User: What chemical problem does this site on a bacterial GIY-YIG domain-containing protein pose for a 64-residue minibinder?

Target: MNFEYIDKLIENCNLAKKAKPIKEFALDINDMSILDNIKNAIYIIEELNGDKQKTFENLKNYKNKKERACPKLNEPSKIMYVGSSKTNLKKRIKEHIGDGSKSTYSLQLKHWFKGEYKITIKIYDDISRNVLQLIEDNLSYQLKPAFGKQGANNKNS

Starting binder: MKKLSEDEAIRLARRLGRSFPRAKLMVMNDKEQEEQLRKVLREQGVEVDDEDLFESMLEAFLDR

Predicted structure:
């Protein structure tokens, strides 16, 4: 019996499990130039010193306006979003800030959020999109962000 | 060839991704995934020259 399909899935899981960040830092939102040319990244967006219940309701209300694409609502959490970017982290972070396309699912922060937040960046060595996605899935499963996917496969996609 | 706004292109890529078998994407390498998106776009009569736009469409196609 040929197990090529299964072996590819196992290899991707093993690579994701072995992968470690080669660099990790908190983003200074006043100096976005440090994101130039950053690839293969995981990012975590957290609310600082705020009220997670109020923040959850505020995005819920903004999303109901249907002005810009917003991520799935889960439940209140200080961790707002867990995501990844294979090729252009700067563009993806700008989308979450609210400076991107209205059709891209992102936090849209400048359009509704008035609090403080922190973005932690974890950069990996060159890995495939599928491996990076597995790392993101595992982290979002663990961290239970208030918004966006939590782990693999969204049944309501 | 039809030219699409960024919003239109992202919505198209997302729709095409929802109709493409996810199990096949899970075993494709990066080049194969890129080629697959280009193939389904050509079937729609769409060609994308802008590399940044293509990457955004690929992320939507893969359901990121």

Reply: The site spans helices and loops, mixing lysines and an arginine with acidic, polar and greasy side chains. A binder must compensate for the water it displaces from polar groups while fitting the nonpolar patches. All structures and binding outcomes here are predictions, with no measurements behind them.

User: Taking the starting binder as the reference, any binding penalty from isoleucine in place of Arg14 plus phenylalanine in place of Leu25?

Reply: None predicted, and no bonus either. Ile14, in the first helix, still touches the target's Tyr105 but loses arginine's hydrogen bond to the Ser103 backbone. Position 25 bonds to the target's Asn130 through its backbone, which phenylalanine preserves. Neither edit stays.

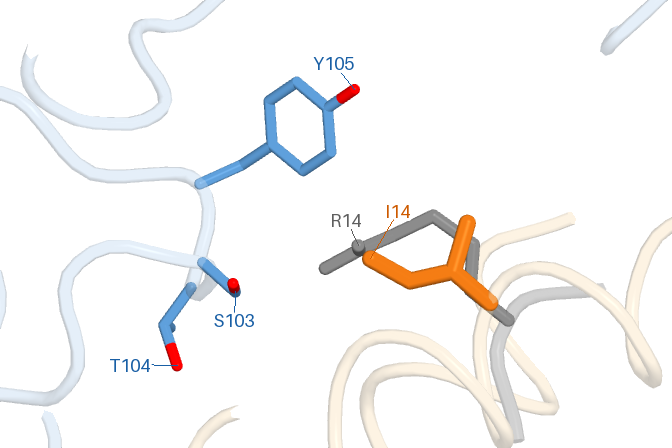
Isoleucine (orange) in place of Arg14 (gray), with the target's Ser103 and Tyr105 in blue. In every panel, a dashed line is a polar contact in that particular model; the discussion ignores those that don't recur across predictions.

User: With lysine in place of Glu55, does the binder bind more or less avidly?

Reply: Far less avidly, the prediction says. Glu55, in the fourth helix, hydrogen-bonds to the target's Thr87 and forms a salt bridge with Arg129. Lysine only rests against Thr87, and probably suffers from bringing positive charge toward the arginine.

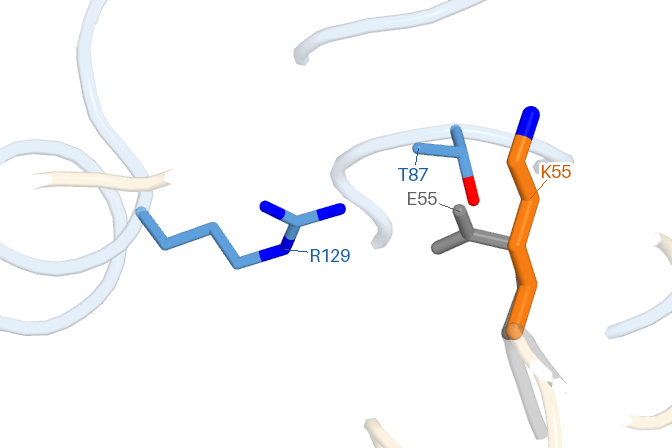
Lysine in place of Glu55, with the target's Thr87 and Arg129.

User: Rank tryptophan in place of Asp30 against the reference.

Reply: The reference is predicted to bind far more strongly. Asp30, in the third helix, pairs with the target's Lys86 and Arg129 and fits against Ser128. The mutant cannot be placed reliably, so its contacts are unknown; a bulky, uncharged ring plausibly suits this basic spot poorly.

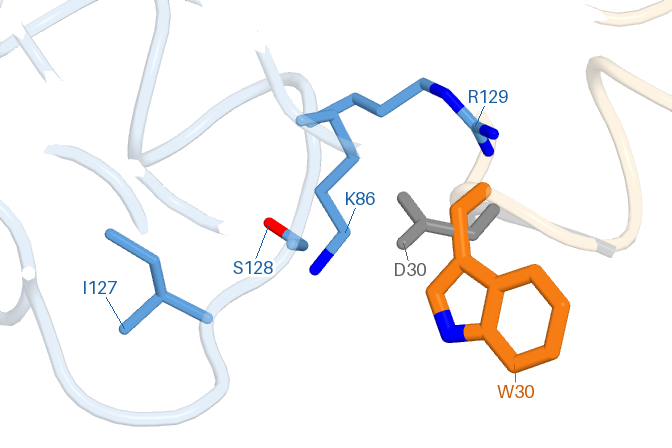
Tryptophan in place of Asp30, overlaid on the reference pose, with the target's Lys86, Ser128 and Arg129.

User: Methionine in place of Ala23 with aspartate in place of Ser56: keep or toss?

Reply: Toss; modelled binding worsens. Met23 keeps a backbone bond to the target's Tyr5 and reaches Leu9, while Asp56 turns a hydrogen bond with Lys91 into a salt bridge. However, the binder's first helix loses packing on the target's Ser101 and Ser103. That may outweigh the gains, but neither edit can be blamed individually.

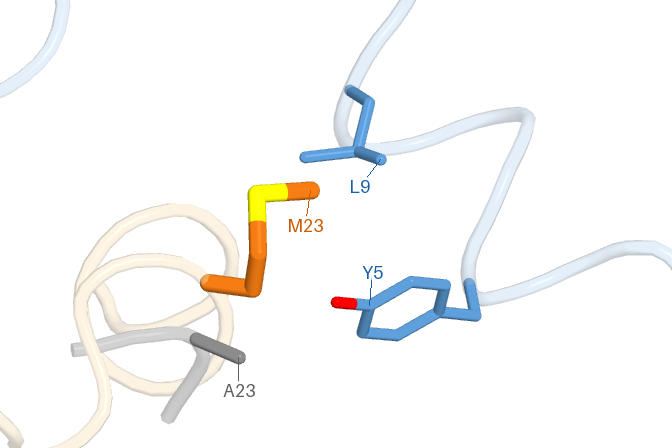
Methionine in place of Ala23, with the target's Tyr5 and Leu9.

User: Any penalty from leucine in place of Gln33?

Reply: None; it's a predicted bonus, and this mutant becomes the reference. Position 33, in the third helix, trades a hydrogen bond with the target's Asn130 for packing against Arg129. Arginine's hydrocarbon stem can partner a greasy side chain, which may pay better than a bond that water could also supply.

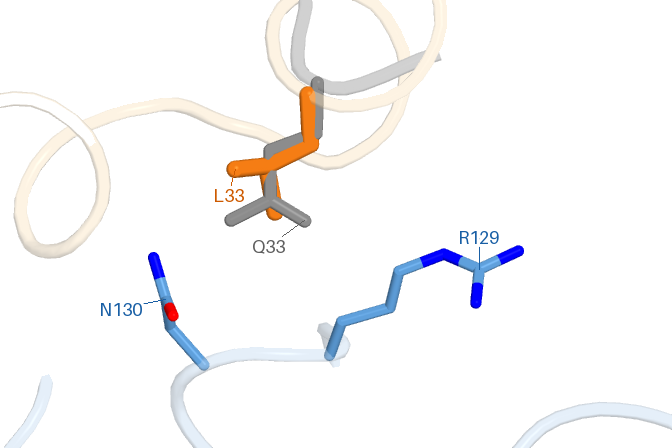
Leucine in place of Gln33, with the target's Arg129 and Asn130.

User: Does serine in place of Asn29 make binding more or less avid?

Reply: Apparently neither; computed binding is about unchanged. Neither side chain in this binder loop makes lasting contact with the target. Asn29 stays.

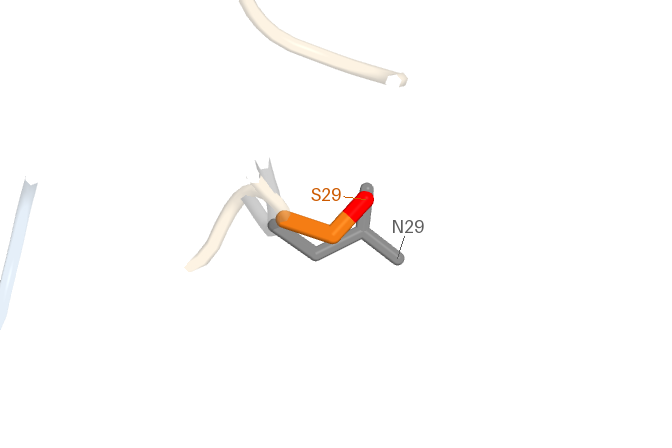
Serine in place of Asn29, with no target residue near enough to show.

User: Which binds more strongly, the reference or a mutant with leucine in place of Met26 and aspartate in place of Glu55?

Reply: The reference, by a wide predicted margin. Leu26, in the second helix, keeps backbone bonds to the target's Asn12 and Asn130 but leaves Leu9. Asp55 holds the target's Arg129 but loses Thr87, and the binder's Leu33 slips off Arg129. Either edit could be responsible.

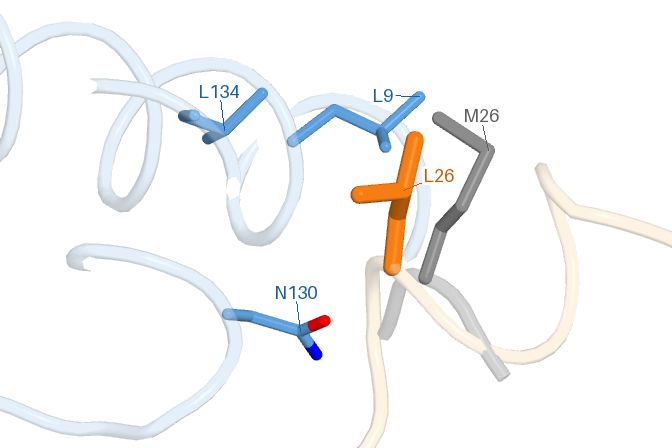
Leucine in place of Met26, with the target's Leu9, Asn130 and Leu134.

User: Leucine in place of Met26 alone: keep or toss?

Reply: Toss; predicted binding falls sharply. Leu26 moves from the target's Leu9 to Asn130, Gln133 and Leu134. The pose shifts, and binder residues 23 and 25 lose their backbone bonds to the target. Flexible, unbranched methionine may fit where branched leucine cannot.

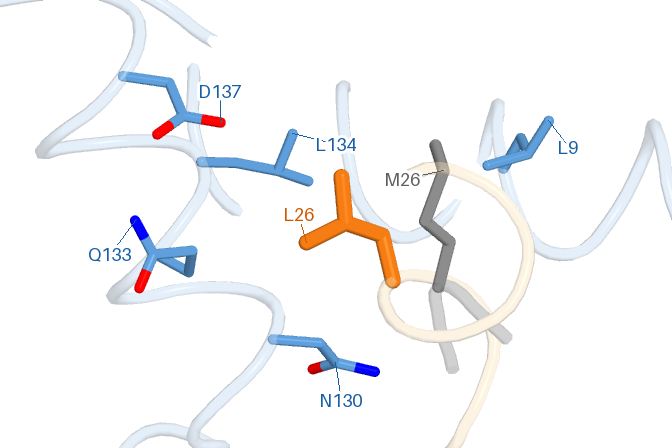
Leucine in place of Met26, with the target's Leu9, Asn130, Gln133 and Leu134.

User: Does asparagine in place of Glu34 carry a penalty?

Reply: Yes, a predicted one. Glu34, in the third helix, forms a salt bridge with the target's Arg129. Shorter, neutral asparagine finds no stable partner, so the lost charge pairing is the likely cost.

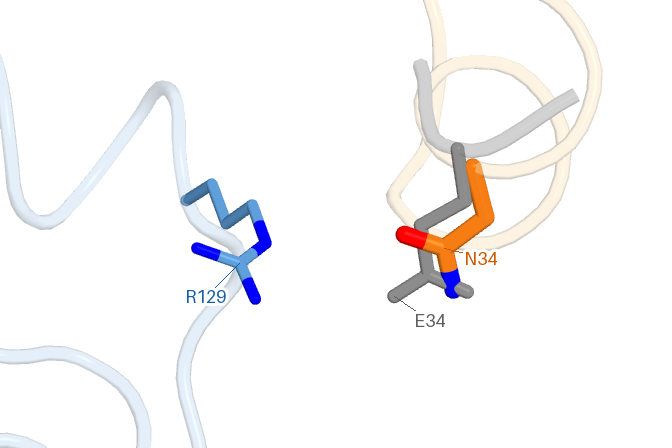
Asparagine in place of Glu34, with the target's Arg129.

User: With tyrosine in place of Asp52, is binding more or less avid?

Reply: Less avid, in the model. Asp52, in the fourth helix, bonds through its backbone to the target's Lys91. Tyrosine makes no persistent contact, and the binder's Glu34 loses its bridge to Arg129. A small acid seems better suited to this basic neighborhood.

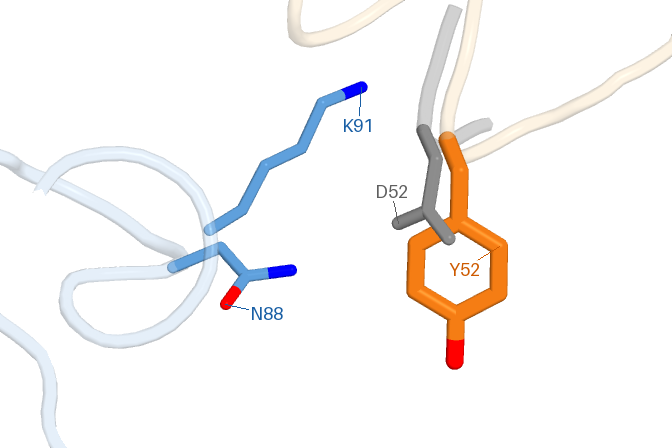
Tyrosine in place of Asp52, with the target's Asn88 and Lys91.

User: Rank serine in place of Ala23 plus leucine in place of Met26 against the reference.

Reply: The reference is expected to bind much more strongly. Ser23 retains the backbone bond to the target's Tyr5. Leu26 keeps Leu9 and Asn12 but loses its bond to Asn130. Since leucine is costly alone, it is the likelier cause, and contact with Leu9 apparently does not rescue it.

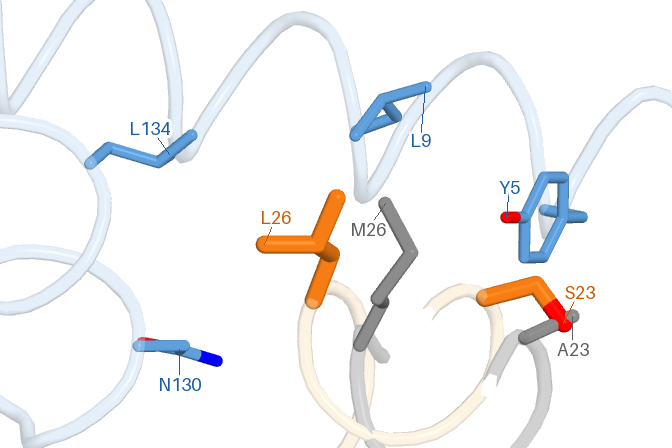
Leucine in place of Met26 and serine in place of Ala23, with the target's Tyr5, Leu9 and Asn130.

User: Glutamate in place of Gln36 with aspartate in place of Glu55: keep or toss?

Reply: Either; predicted binding hardly moves, so the reference stands. Position 36 stays clear of the target. Asp55 reproduces glutamate's contacts with the target's Thr87 and Arg129, suggesting that a shorter acid suffices, although the binder's Glu34 loses its salt bridge.

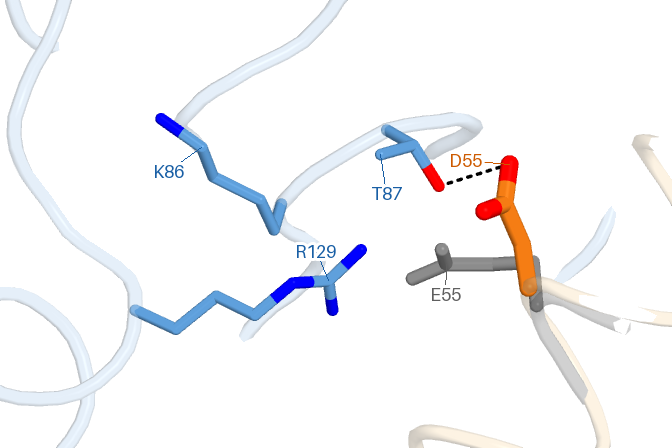
Aspartate in place of Glu55, with the target's Thr87 and Arg129.

User: Any penalty from alanine in place of Leu25 with aspartate in place of Glu55?

Reply: None; the model shows a bonus, and both edits join Leu33 in the reference. Ala25 keeps the backbone bond to the target's Asn130, and Asp55 keeps Thr87 and Arg129. Elsewhere, the binder's Glu6 gains a salt bridge to the target's Lys91, and Asp7 bonds to the Lys102 backbone. The binder may settle differently, but local contacts don't explain the gain, and neither edit is isolated.

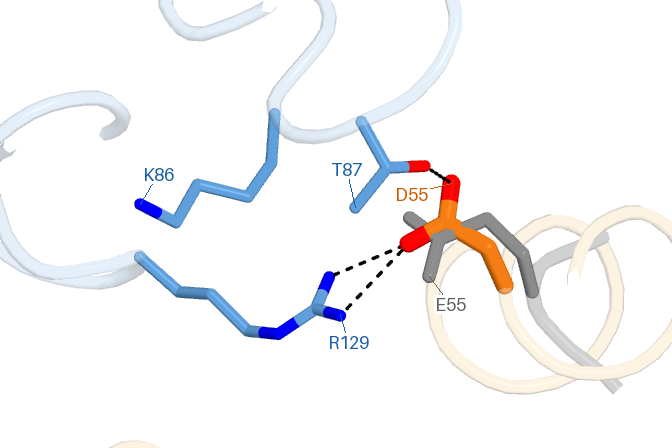
Aspartate in place of Glu55, with the target's Lys86, Thr87 and Arg129.

User: After phenylalanine in place of Pro21 and glutamate in place of Asp63, is binding more or less avid?

Reply: Much less avid, as computed. Both lie in binder loops: position 21 has no lasting target contact either way, and position 63 only grazes the target, near Asn156. The binder's Met26 loses packing on Asn130, but the contacts hardly explain so large a drop. Losing proline's rigidity might contribute.

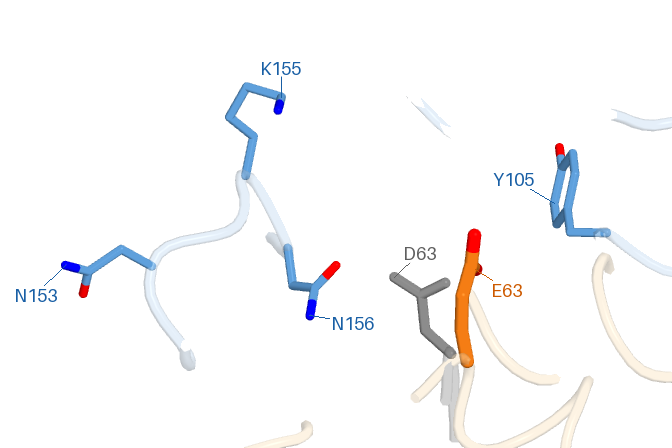
Glutamate in place of Asp63, with the target's Tyr105 and Asn156.

User: How does leucine in place of Asp7 rank against the reference?

Reply: Far below it in predicted strength. Asp7, in the first helix, hydrogen-bonds to the target's Ser101 and the Lys102 backbone. Leucine's side chain can do neither and merely touches Ser103, while the binder's Glu6 and Ile10 lose their packing there. This loop seems to need a polar anchor.

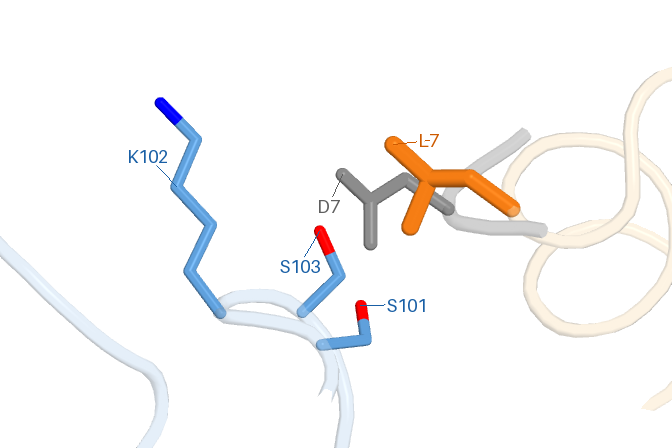
Leucine in place of Asp7, with the target's Ser101, Lys102 and Ser103.

User: Tyrosine in place of Glu6: keep or toss?

Reply: Toss; modelled binding weakens. Glu6 pairs with the target's Lys91, though it also sits near the negative Glu95. Tyrosine removes that repulsion and hydrogen-bonds to Lys91, but gives up the salt bridge, and the binder's Asp7, Glu34 and Asp52 lose polar contacts. The acid seems worth its awkward neighbor.

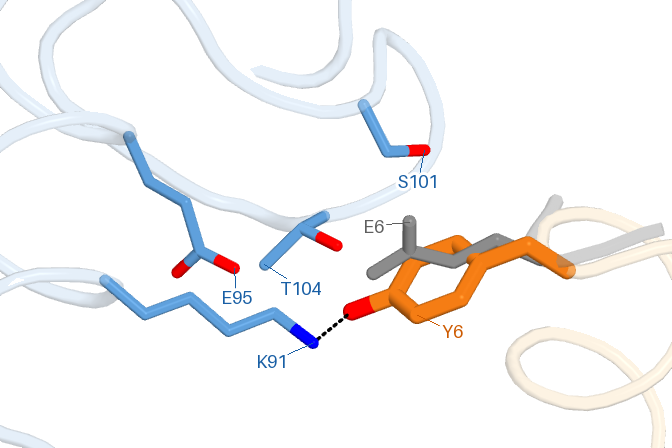
Tyrosine in place of Glu6, with the target's Lys91, Glu95 and Ser101.

User: Which design is best overall?

Reply: The one with alanine in place of Leu25, leucine in place of Gln33 and aspartate in place of Glu55. It is predicted to bind far better than the starting binder, with a confidently modelled interface.

Final binder: MKKLSEDEAIRLARRLGRSFPRAKAMVMNDKELEEQLRKVLREQGVEVDDEDLFDSMLEAFLDR

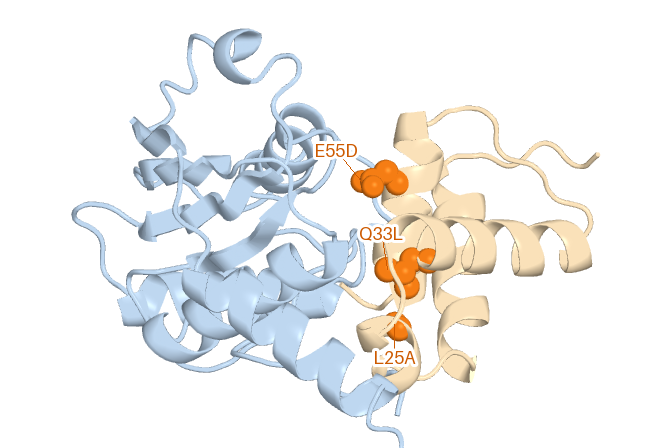
The final complex, with the target pale blue, the binder pale orange and the changed side chains as orange spheres.

User: What does this target want from a binder?

Reply: The predictions favor surrounding the target's Arg129 with acids at binder positions 34 and 55, aspartate at 30 and leucine at 33. They favor Asp7 against the target's Ser101 loop, and Glu6 and Asp52 near its Lys91. Around the binder's second helix, backbone bonds hold the target's Tyr5, Asn12 and Asn130, with methionine preferred at 26 and alanine sufficient at 25. Positions 29 and 36 appear tolerant of similar polar residues.

They disfavor positive charge at 55, leucine at 26, and replacing the acids at 6, 7, 30, 34 or 52 with the uncharged side chains tried here.